# Side-chain replacements in a minibinder against a CopG domain protein

The target was a ribbon-helix-helix protein CopG domain-containing protein from candidate division MSBL1.

Target sequence: MKRKVQMSLDEKQVGRIDEILDRVDVPRSTFVNMLLEDINFVLRNIEDNPGYYIEERILSRFYSLGLIEYEELVKTLGPKRASEISSIVNSVRKYKKWREERS

Starting binder: MKKEIASLTDDIIIFAQVIREKDENGEEEIPRLYIAVDVNGKFEFYSPRGEIKESYINAILDEVGEKNEKAKEILKKILKKLLE

Co-folded model of the target and the binder:
């Protein structure tokens, strides 16, 4: 169930994000809800699971959406982690593409 | 050594991997676990940086189950087989 909320947000920041999201065809509310889920997961679990960093979850989401490229993953996570993460994210992307082409 | 298990349906996509390697001294490194779940187009990703604890596995299963109980049950079976 979704609740409508009203927010006062920085116009320049919203404009920048909207331009990027339009290029990858992702609605603003979809993107914001994804980030809220990421934040809530970390905050609910940080005390019992201190080794679980939000960075890899968020960057994997950005990579999955096409908001960042492999090179940006490498710069942040190093080539070993970036290769391992991109491999599994790409497996999901490939299956979804295959399924779309079949339908 | 890399082990991967996948479950691929029309509305639930799961890939899970564990990578077990040895360091320069021949000692086993902490295994790296990667989980990608897509339920009806909603993508989620999980990767611990440290020891794979039961509490972390339960947190992942709980989040996945909040979205889709069938996906939780599938992932539970995959992780049992993957981490045995």
């Amino acid at each position: 169930m979704k609740r409508k909320v009203q927010m006062s947000l920085d116009e320049k920041q919203v404009g920048r994000i909207d331009e990027i999201l339009d290029r990858v065809d992702v609605p603003r509310s979809t993107f914001v809800n994804m980030l809220l889920e990421d934040i809530n997961f970390v905050l609910r679990n940080i005390e019992d699971n201190p080794g679980y960093y939000i960075e890899e979850r968020i960057l994997s989401r950005f990579y999955s959406l096409g908001l960042i490229e492999y090179e940006e993953l490498v710069k942040t996570l190093g080539p070993k982690r970036a290769s391992e993460i991109s491999s599994i994210v790409n497996s999901v992307r490939k299956y979804k593409k295959w399924r779309e082409e079949r339908s | 050594m890399k082990k991967e298990i996948a479950s691929l349906t029309d509305d639930i996509i799961i890939f899970a991997q564990v990578i077990r390697e040895k360091d320069e001294n021949g000692e086993e490194e902490i295994p790296r676990l990667y989980i990608a779940v897509d339920v009806n187009g909603k993508f989620e990703f999980y990767s611990p940086r440290g020891e794979i604890k039961e509490s972390y596995i339960n947190a992942i299963l709980d989040e996945v189950g909040e979205k889709n109980e069938k996906a939780k049950e599938i992932l539970k079976k995959i992780l049992k087989k993957l981490l045995e």

Every structure and binding effect described here was predicted by computation, not measured.

## Step 1: D38A, E44A, E66D

Replacing three binder residues, D38A, E44A and E66D, brought a large predicted loss relative to the starting design. All three had formed salt bridges: D38 with target K96, E44 with target R57 and R61, and E66 with target R44. The variant could not be placed reliably, so blaming the missing or shortened acidic side chains is an inference.

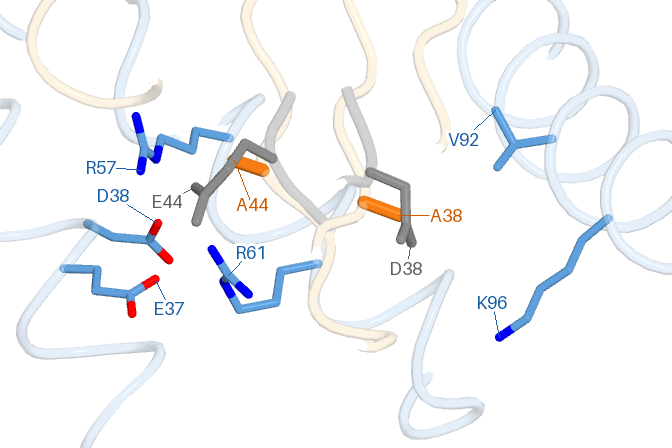
Binder E44A and D38A near target R57, R61 and K96, with old side chains gray, new ones orange and target residues blue. In every panel, a dashed line is a polar contact in that particular model; some don't hold up in repeat predictions, and the text doesn't count them.

## Step 2: I13R, F45Y, K67R

With I13R, F45Y and K67R, predicted affinity was far lower. Binder I13 had rested against target V92, Y95 and K96, and F45 against target S60, I85 and V89. A charge and a hydroxyl may suit these largely nonpolar patches poorly, but no dependable complex emerged to confirm it.

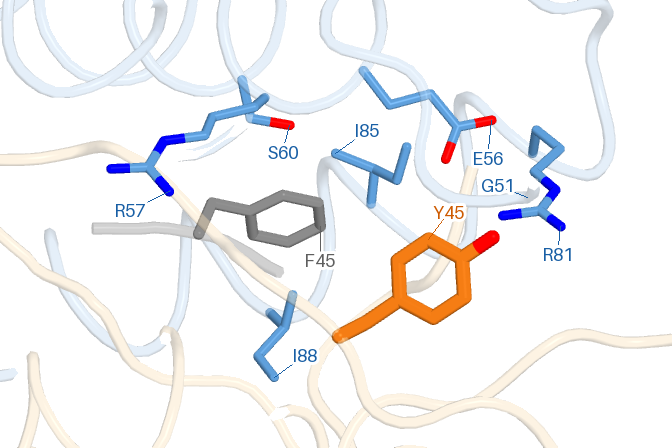
Binder F45Y, overlaid on the earlier pose, near target S60, I85 and I88.

## Step 3: D11L, Y34N, E66R

D11L, Y34N and E66R were predicted to be harmful. Binder Y34 had hydrogen-bonded to target E84 and covered I85 and I88. The smaller asparagine kept only I88 of these, bonding to target R81 instead. Binder R66 turned a salt bridge with target R44 into a meeting of positive charges. Either change could have contributed.

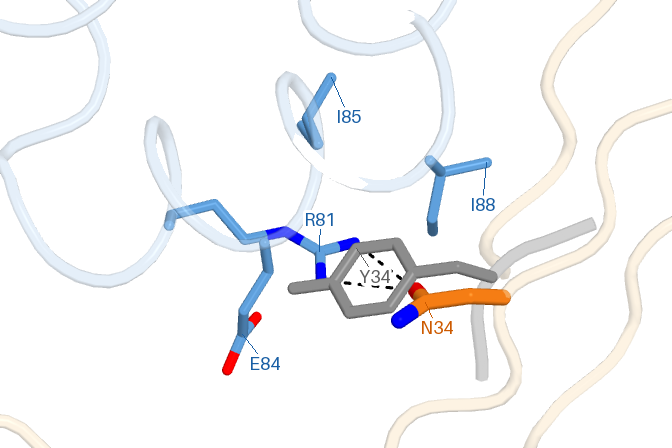
Binder Y34N beside target R81, E84, I85 and I88.

## Step 4: D38E, E44R, E63D

Predicted affinity was lower after D38E, E44R and E63D. Both acid-for-acid replacements kept their salt bridges. Binder R44 paired with target E37, but gave up the bridges to target R57 and R61 and put a positive charge beside R57, making this reversal the likeliest cause.

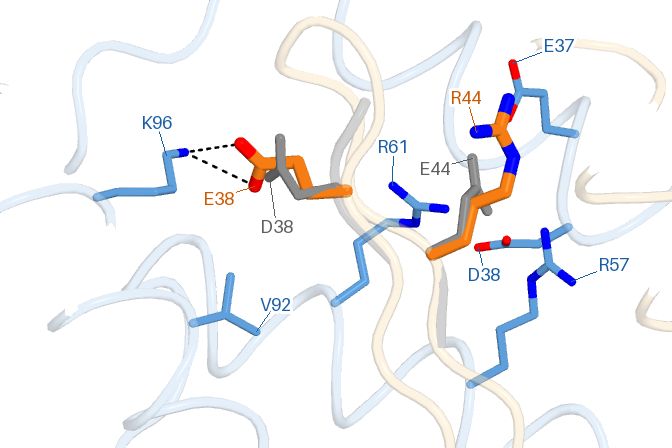
Binder E44R and D38E with target E37, R57, R61 and K96.

## Step 5: F15M, E63L, E66A

F15M, E63L and E66A gave a predicted loss. Methionine reached the same target residues as phenylalanine, and binder L63 still touched target F41. However, the binder's helix lost its salt bridges to target R57 and R44, suggesting that nonpolar contact alone could not replace charge pairing there.

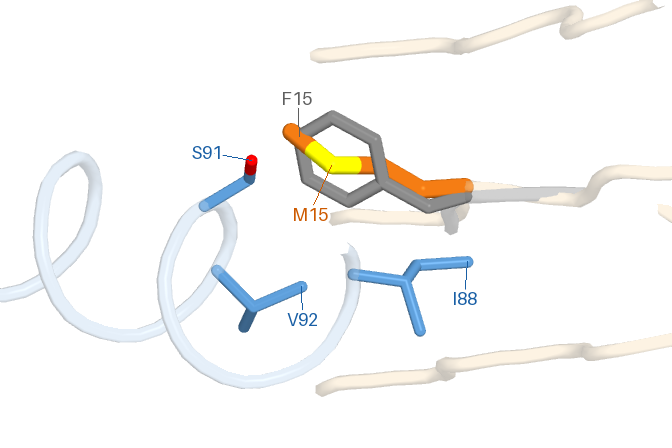
Binder F15M against target I88, S91 and V92.

## Step 6: Y34R, E44Y, Y46F

Together, Y34R, E44Y and Y46F were predicted to be severely damaging. Binder R34 gained a salt bridge to target E84, but left I85 and I88 and sat near the positive R81. Binder Y44 traded the bridges to target R57 and R61 for a hydrogen bond to E37. Binder F46 still met target F41, so the other replacements look more responsible.

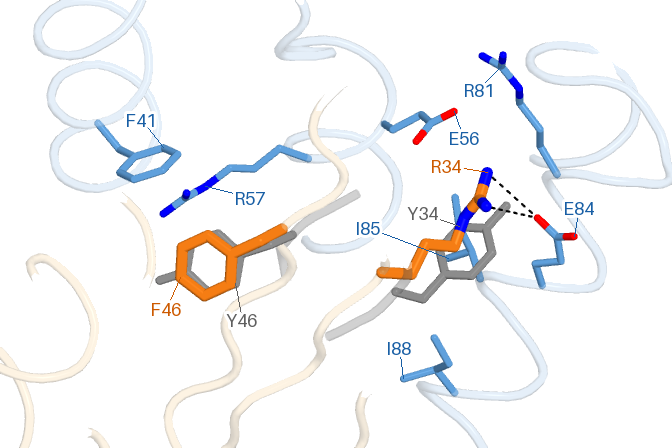
Binder Y34R and Y46F with target F41, R81, E84, I85 and I88.

## Step 7: D11Q, F43Q, K53S

A large predicted loss followed D11Q, F43Q and K53S. Binder positions 11 and 53 only grazed the target, whereas the F43 ring had nestled against target S64, V89 and V92. Glutamine preserved the backbone hydrogen bond to target R61 but none of that packing, which points to a need for nonpolar bulk.

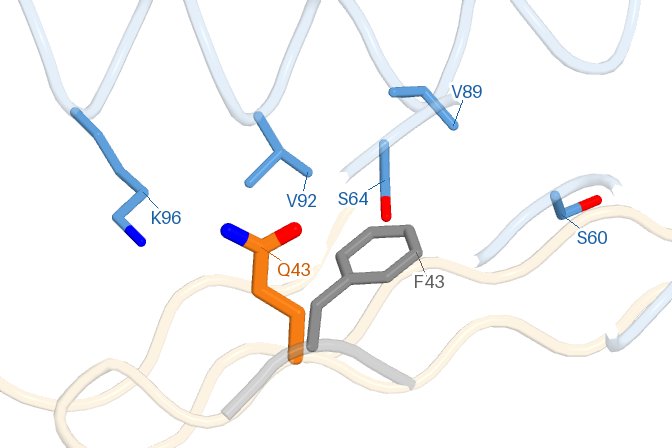
Binder F43Q near target S64, V89 and V92.

## Step 8: K2S, I60V, E63R

K2S, I60V and E63R left predicted affinity much lower. The first two positions were peripheral to the interface. Binder R63 found a salt bridge with target E37, but now faced the positive R57, its former partner, and R61. As in step 4, a new ion pair apparently failed to offset neighbouring repulsion.

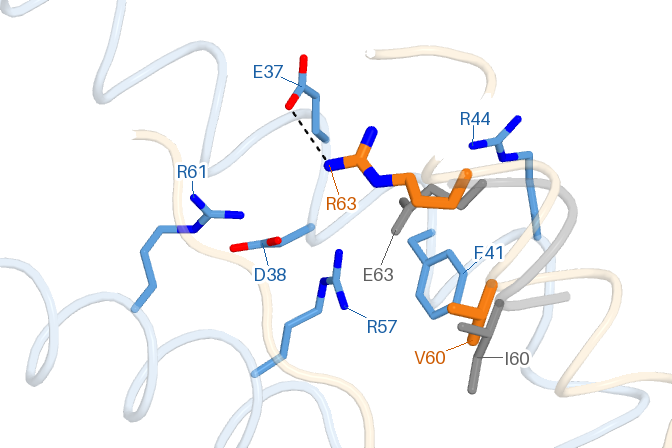
Binder E63R and I60V near target E37, F41, R57 and R61.

## Step 9: D10N, S55V, E63Q

The set D10N, S55V and E63Q was predicted to be very harmful. Valine lacks the hydroxyl of binder S55, which had hydrogen-bonded to target N49, and glutamine lacks the charge that paired binder E63 with target R57. These explanations remain tentative because the variant's position on the target was uncertain.

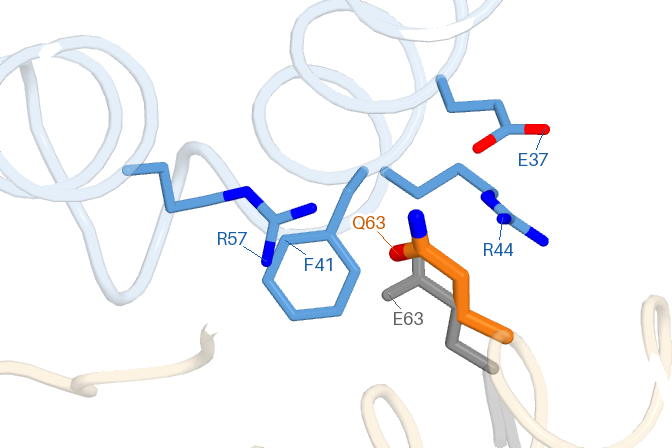
Binder E63Q with target E37, F41, R44 and R57.

## Step 10: I19L, K53R, K67R

I19L, K53R and K67R produced a predicted loss. Binder L19 still touched target E84, R67 kept the bridge to target E37, and R53 added a hydrogen bond to the backbone of target D48. Binder R32 came near the like-charged target R81, but the contacts do not clearly explain the result.

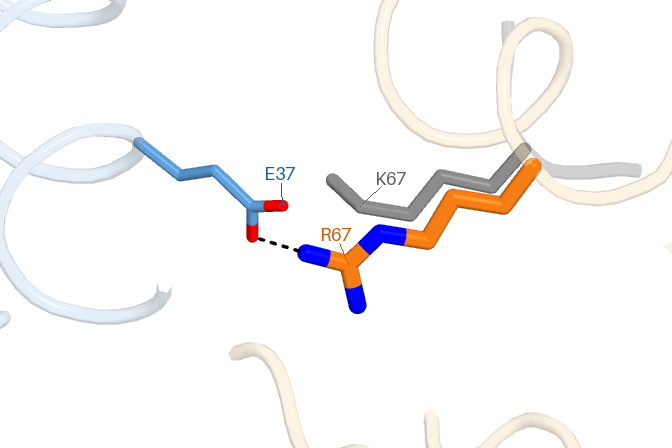
Binder K67R beside target E37.

## Step 11: Q17E, E21Q, E66G

After Q17E, E21Q and E66G, predicted affinity fell sharply, and the model gave no trustworthy arrangement. The replacements removed charges that had paired with target K80 and R44, and put an acid where binder Q17 had touched the nonpolar target I88. Glycine may also have destabilized the binder's helix.

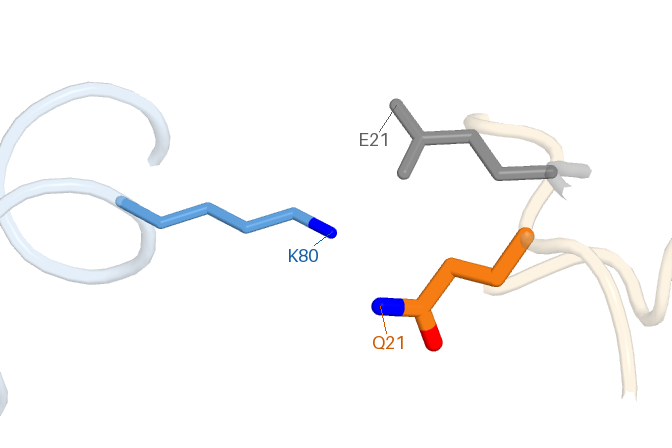
Binder E21Q beside target K80.

## Step 12: D10Q, R49D, K53L

D10Q, R49D and K53L were predicted to be highly damaging. Binder R49 had lain against target Y53 and formed a salt bridge with E56. Aspartate might be repelled by that glutamate, though no reliable structure was available to check. The starting design was still the running best.

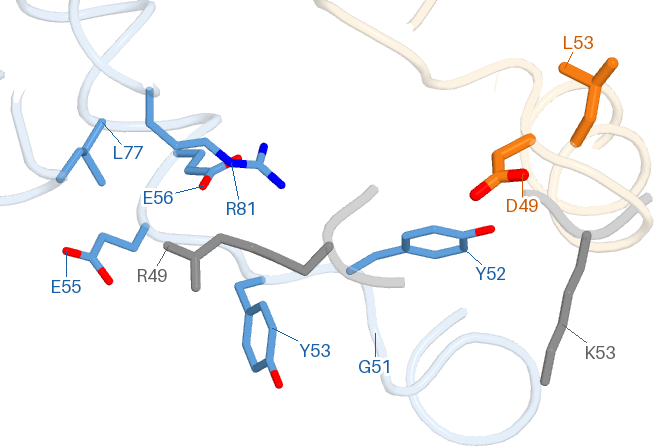
Binder R49D and K53L, overlaid on the earlier pose, near target Y52, Y53 and E56.

## Step 13: G41D, F45L, Y56F

G41D, F45L and Y56F brought a predicted gain, and all were carried into the new running best. In a binder loop, D41 formed salt bridges with target K96 and R99, where glycine had hardly made contact. Binder L45 kept target S60 and I85 but lost V89, while F56 retained target N49 and Y52 and added F41. The new charge pairing and aromatic contact are both plausible contributors, but neither was tested alone.

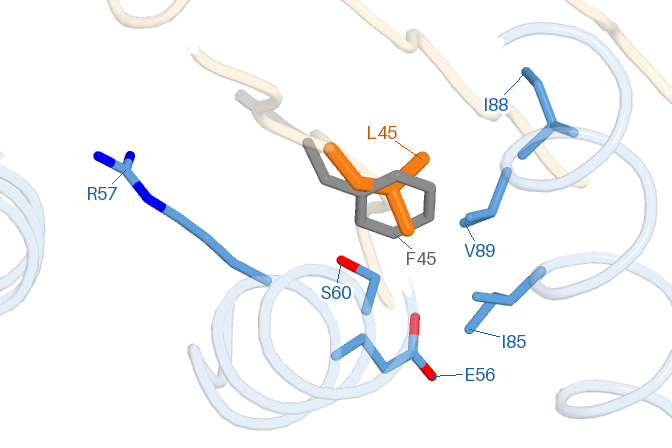
Binder F45L among target S60, I85, I88 and V89.

## Step 14: I13V, F15L, K42E

I13V, F15L and K42E were predicted to be tolerated, with little change, and were not kept. Binder V13 lost target K96 but held V92 and Y95, and L15 touched target I88 and Y95. Smaller nonpolar residues seemed adequate along this target helix. Binder E42 sat near the like-charged target E37.

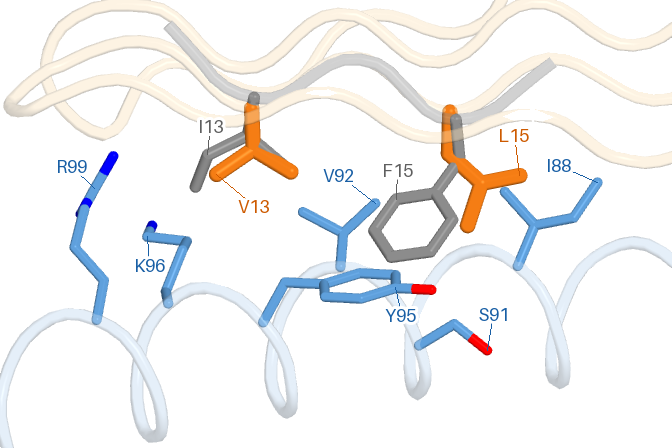
Binder I13V and F15L along target I88, V92, Y95 and K96.

## Step 15: L8V, F15L, K42E

Predicted affinity was about the same with L8V, F15L and K42E, so the running best stood. Binder V8 reached target W98 as well as Y95, and E42 met target M34. These additions may have been cancelled out, since binder L15 touched only target I88 and D41 lost its bridge to target R99.

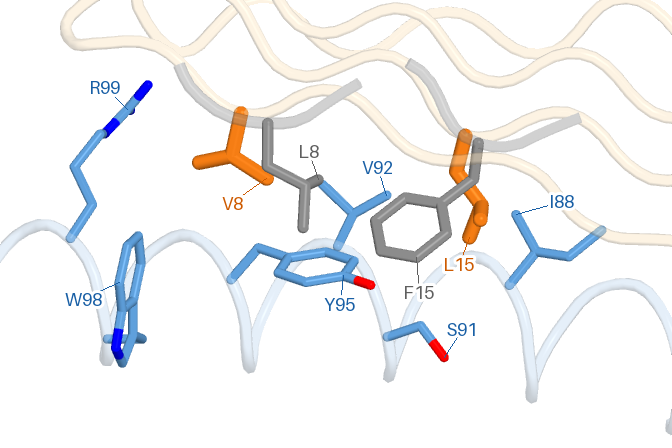
Binder F15L and L8V near target I88, V92, Y95 and W98.

## Step 16: L8V, K42E, E44T

L8V, K42E and E44T were predicted to be advantageous and joined the running best. Binder V8 and E42 again reached target W98 and M34. Binder T44 leaned on target R57 and hydrogen-bonded to R61, giving up glutamate's salt bridges but also its repulsion from target E37 and D38. That relief may have helped, although this variant also differed from step 15 in retaining F15.

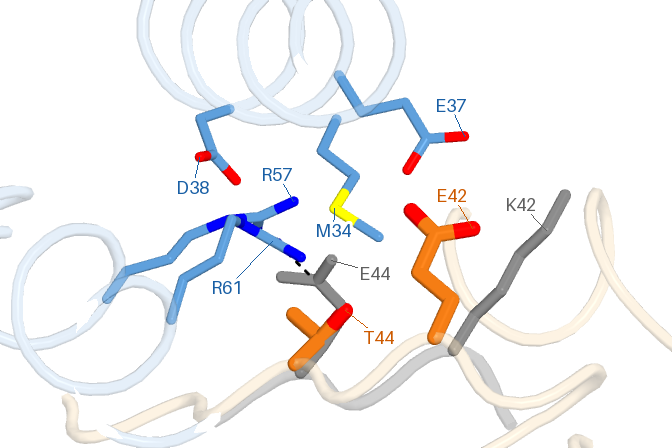
Binder E44T and K42E near target M34, E37, D38, R57 and R61.

## Step 17: D38E, T44I, R49N

D38E, T44I and R49N were predicted to be harmless but offered no gain, and were not kept. Binder E38 preserved the bridge to target K96. I44 lost the hydrogen bond to target R61, and N49 kept target Y53 but lost the bridge to E56. A new salt bridge between binder E42 and target R61 may have compensated.

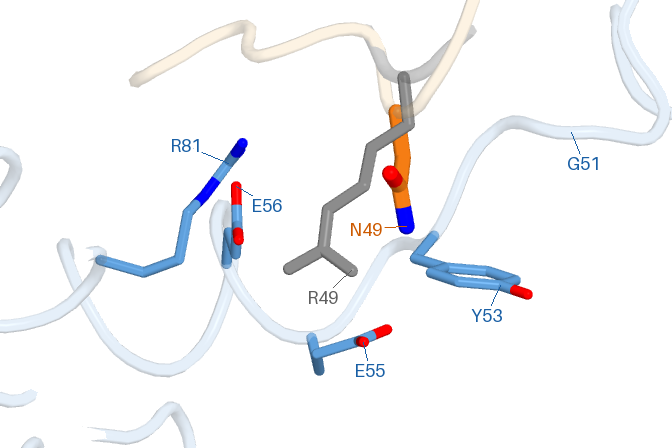
Binder R49N near target Y53, E56 and R81.

## The final design

The best design came from step 16 and carried L8V, G41D, K42E, E44T, F45L and Y56F. Its predicted affinity was far higher than that of the start, and its interface was modelled with confidence.

Final binder: MKKEIASVTDDIIIFAQVIREKDENGEEEIPRLYIAVDVNDEFTLYSPRGEIKESFINAILDEVGEKNEKAKEILKKILKKLLE

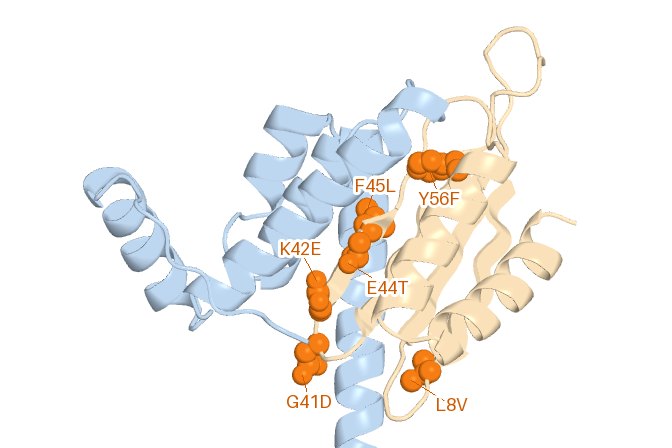
The final complex, with the target pale blue, the binder pale orange and side chains that differ from the start as orange spheres.

## What this target wants from a binder

Because replacements came in groups, preferences at single positions are inferences. The predictions favored nonpolar binder residues at 8, 13, 15, 43 and 45, facing the target helix from I85 to W98. Smaller side chains were accepted at 8, 13, 15 and 45. They also favored retaining the rings of F43 and Y34, the latter combining packing with hydrogen bonding, and an aromatic residue at 56 beside target Y52.

Around this core, the predictions favored acids at binder 38 and 41 for target K96, at 63 for target R57 and at 66 for target R44. Binder position 44 faced mixed charges and accepted threonine or isoleucine, whereas variants with alanine, arginine or tyrosine did poorly.

The predictions argued against putting strongly polar residues in place of binder I13, Y34 or F43, and against neutralizing or reversing the acids at 63 and 66. They also disfavored arginines that gained a salt bridge while landing beside one of the target's own arginines.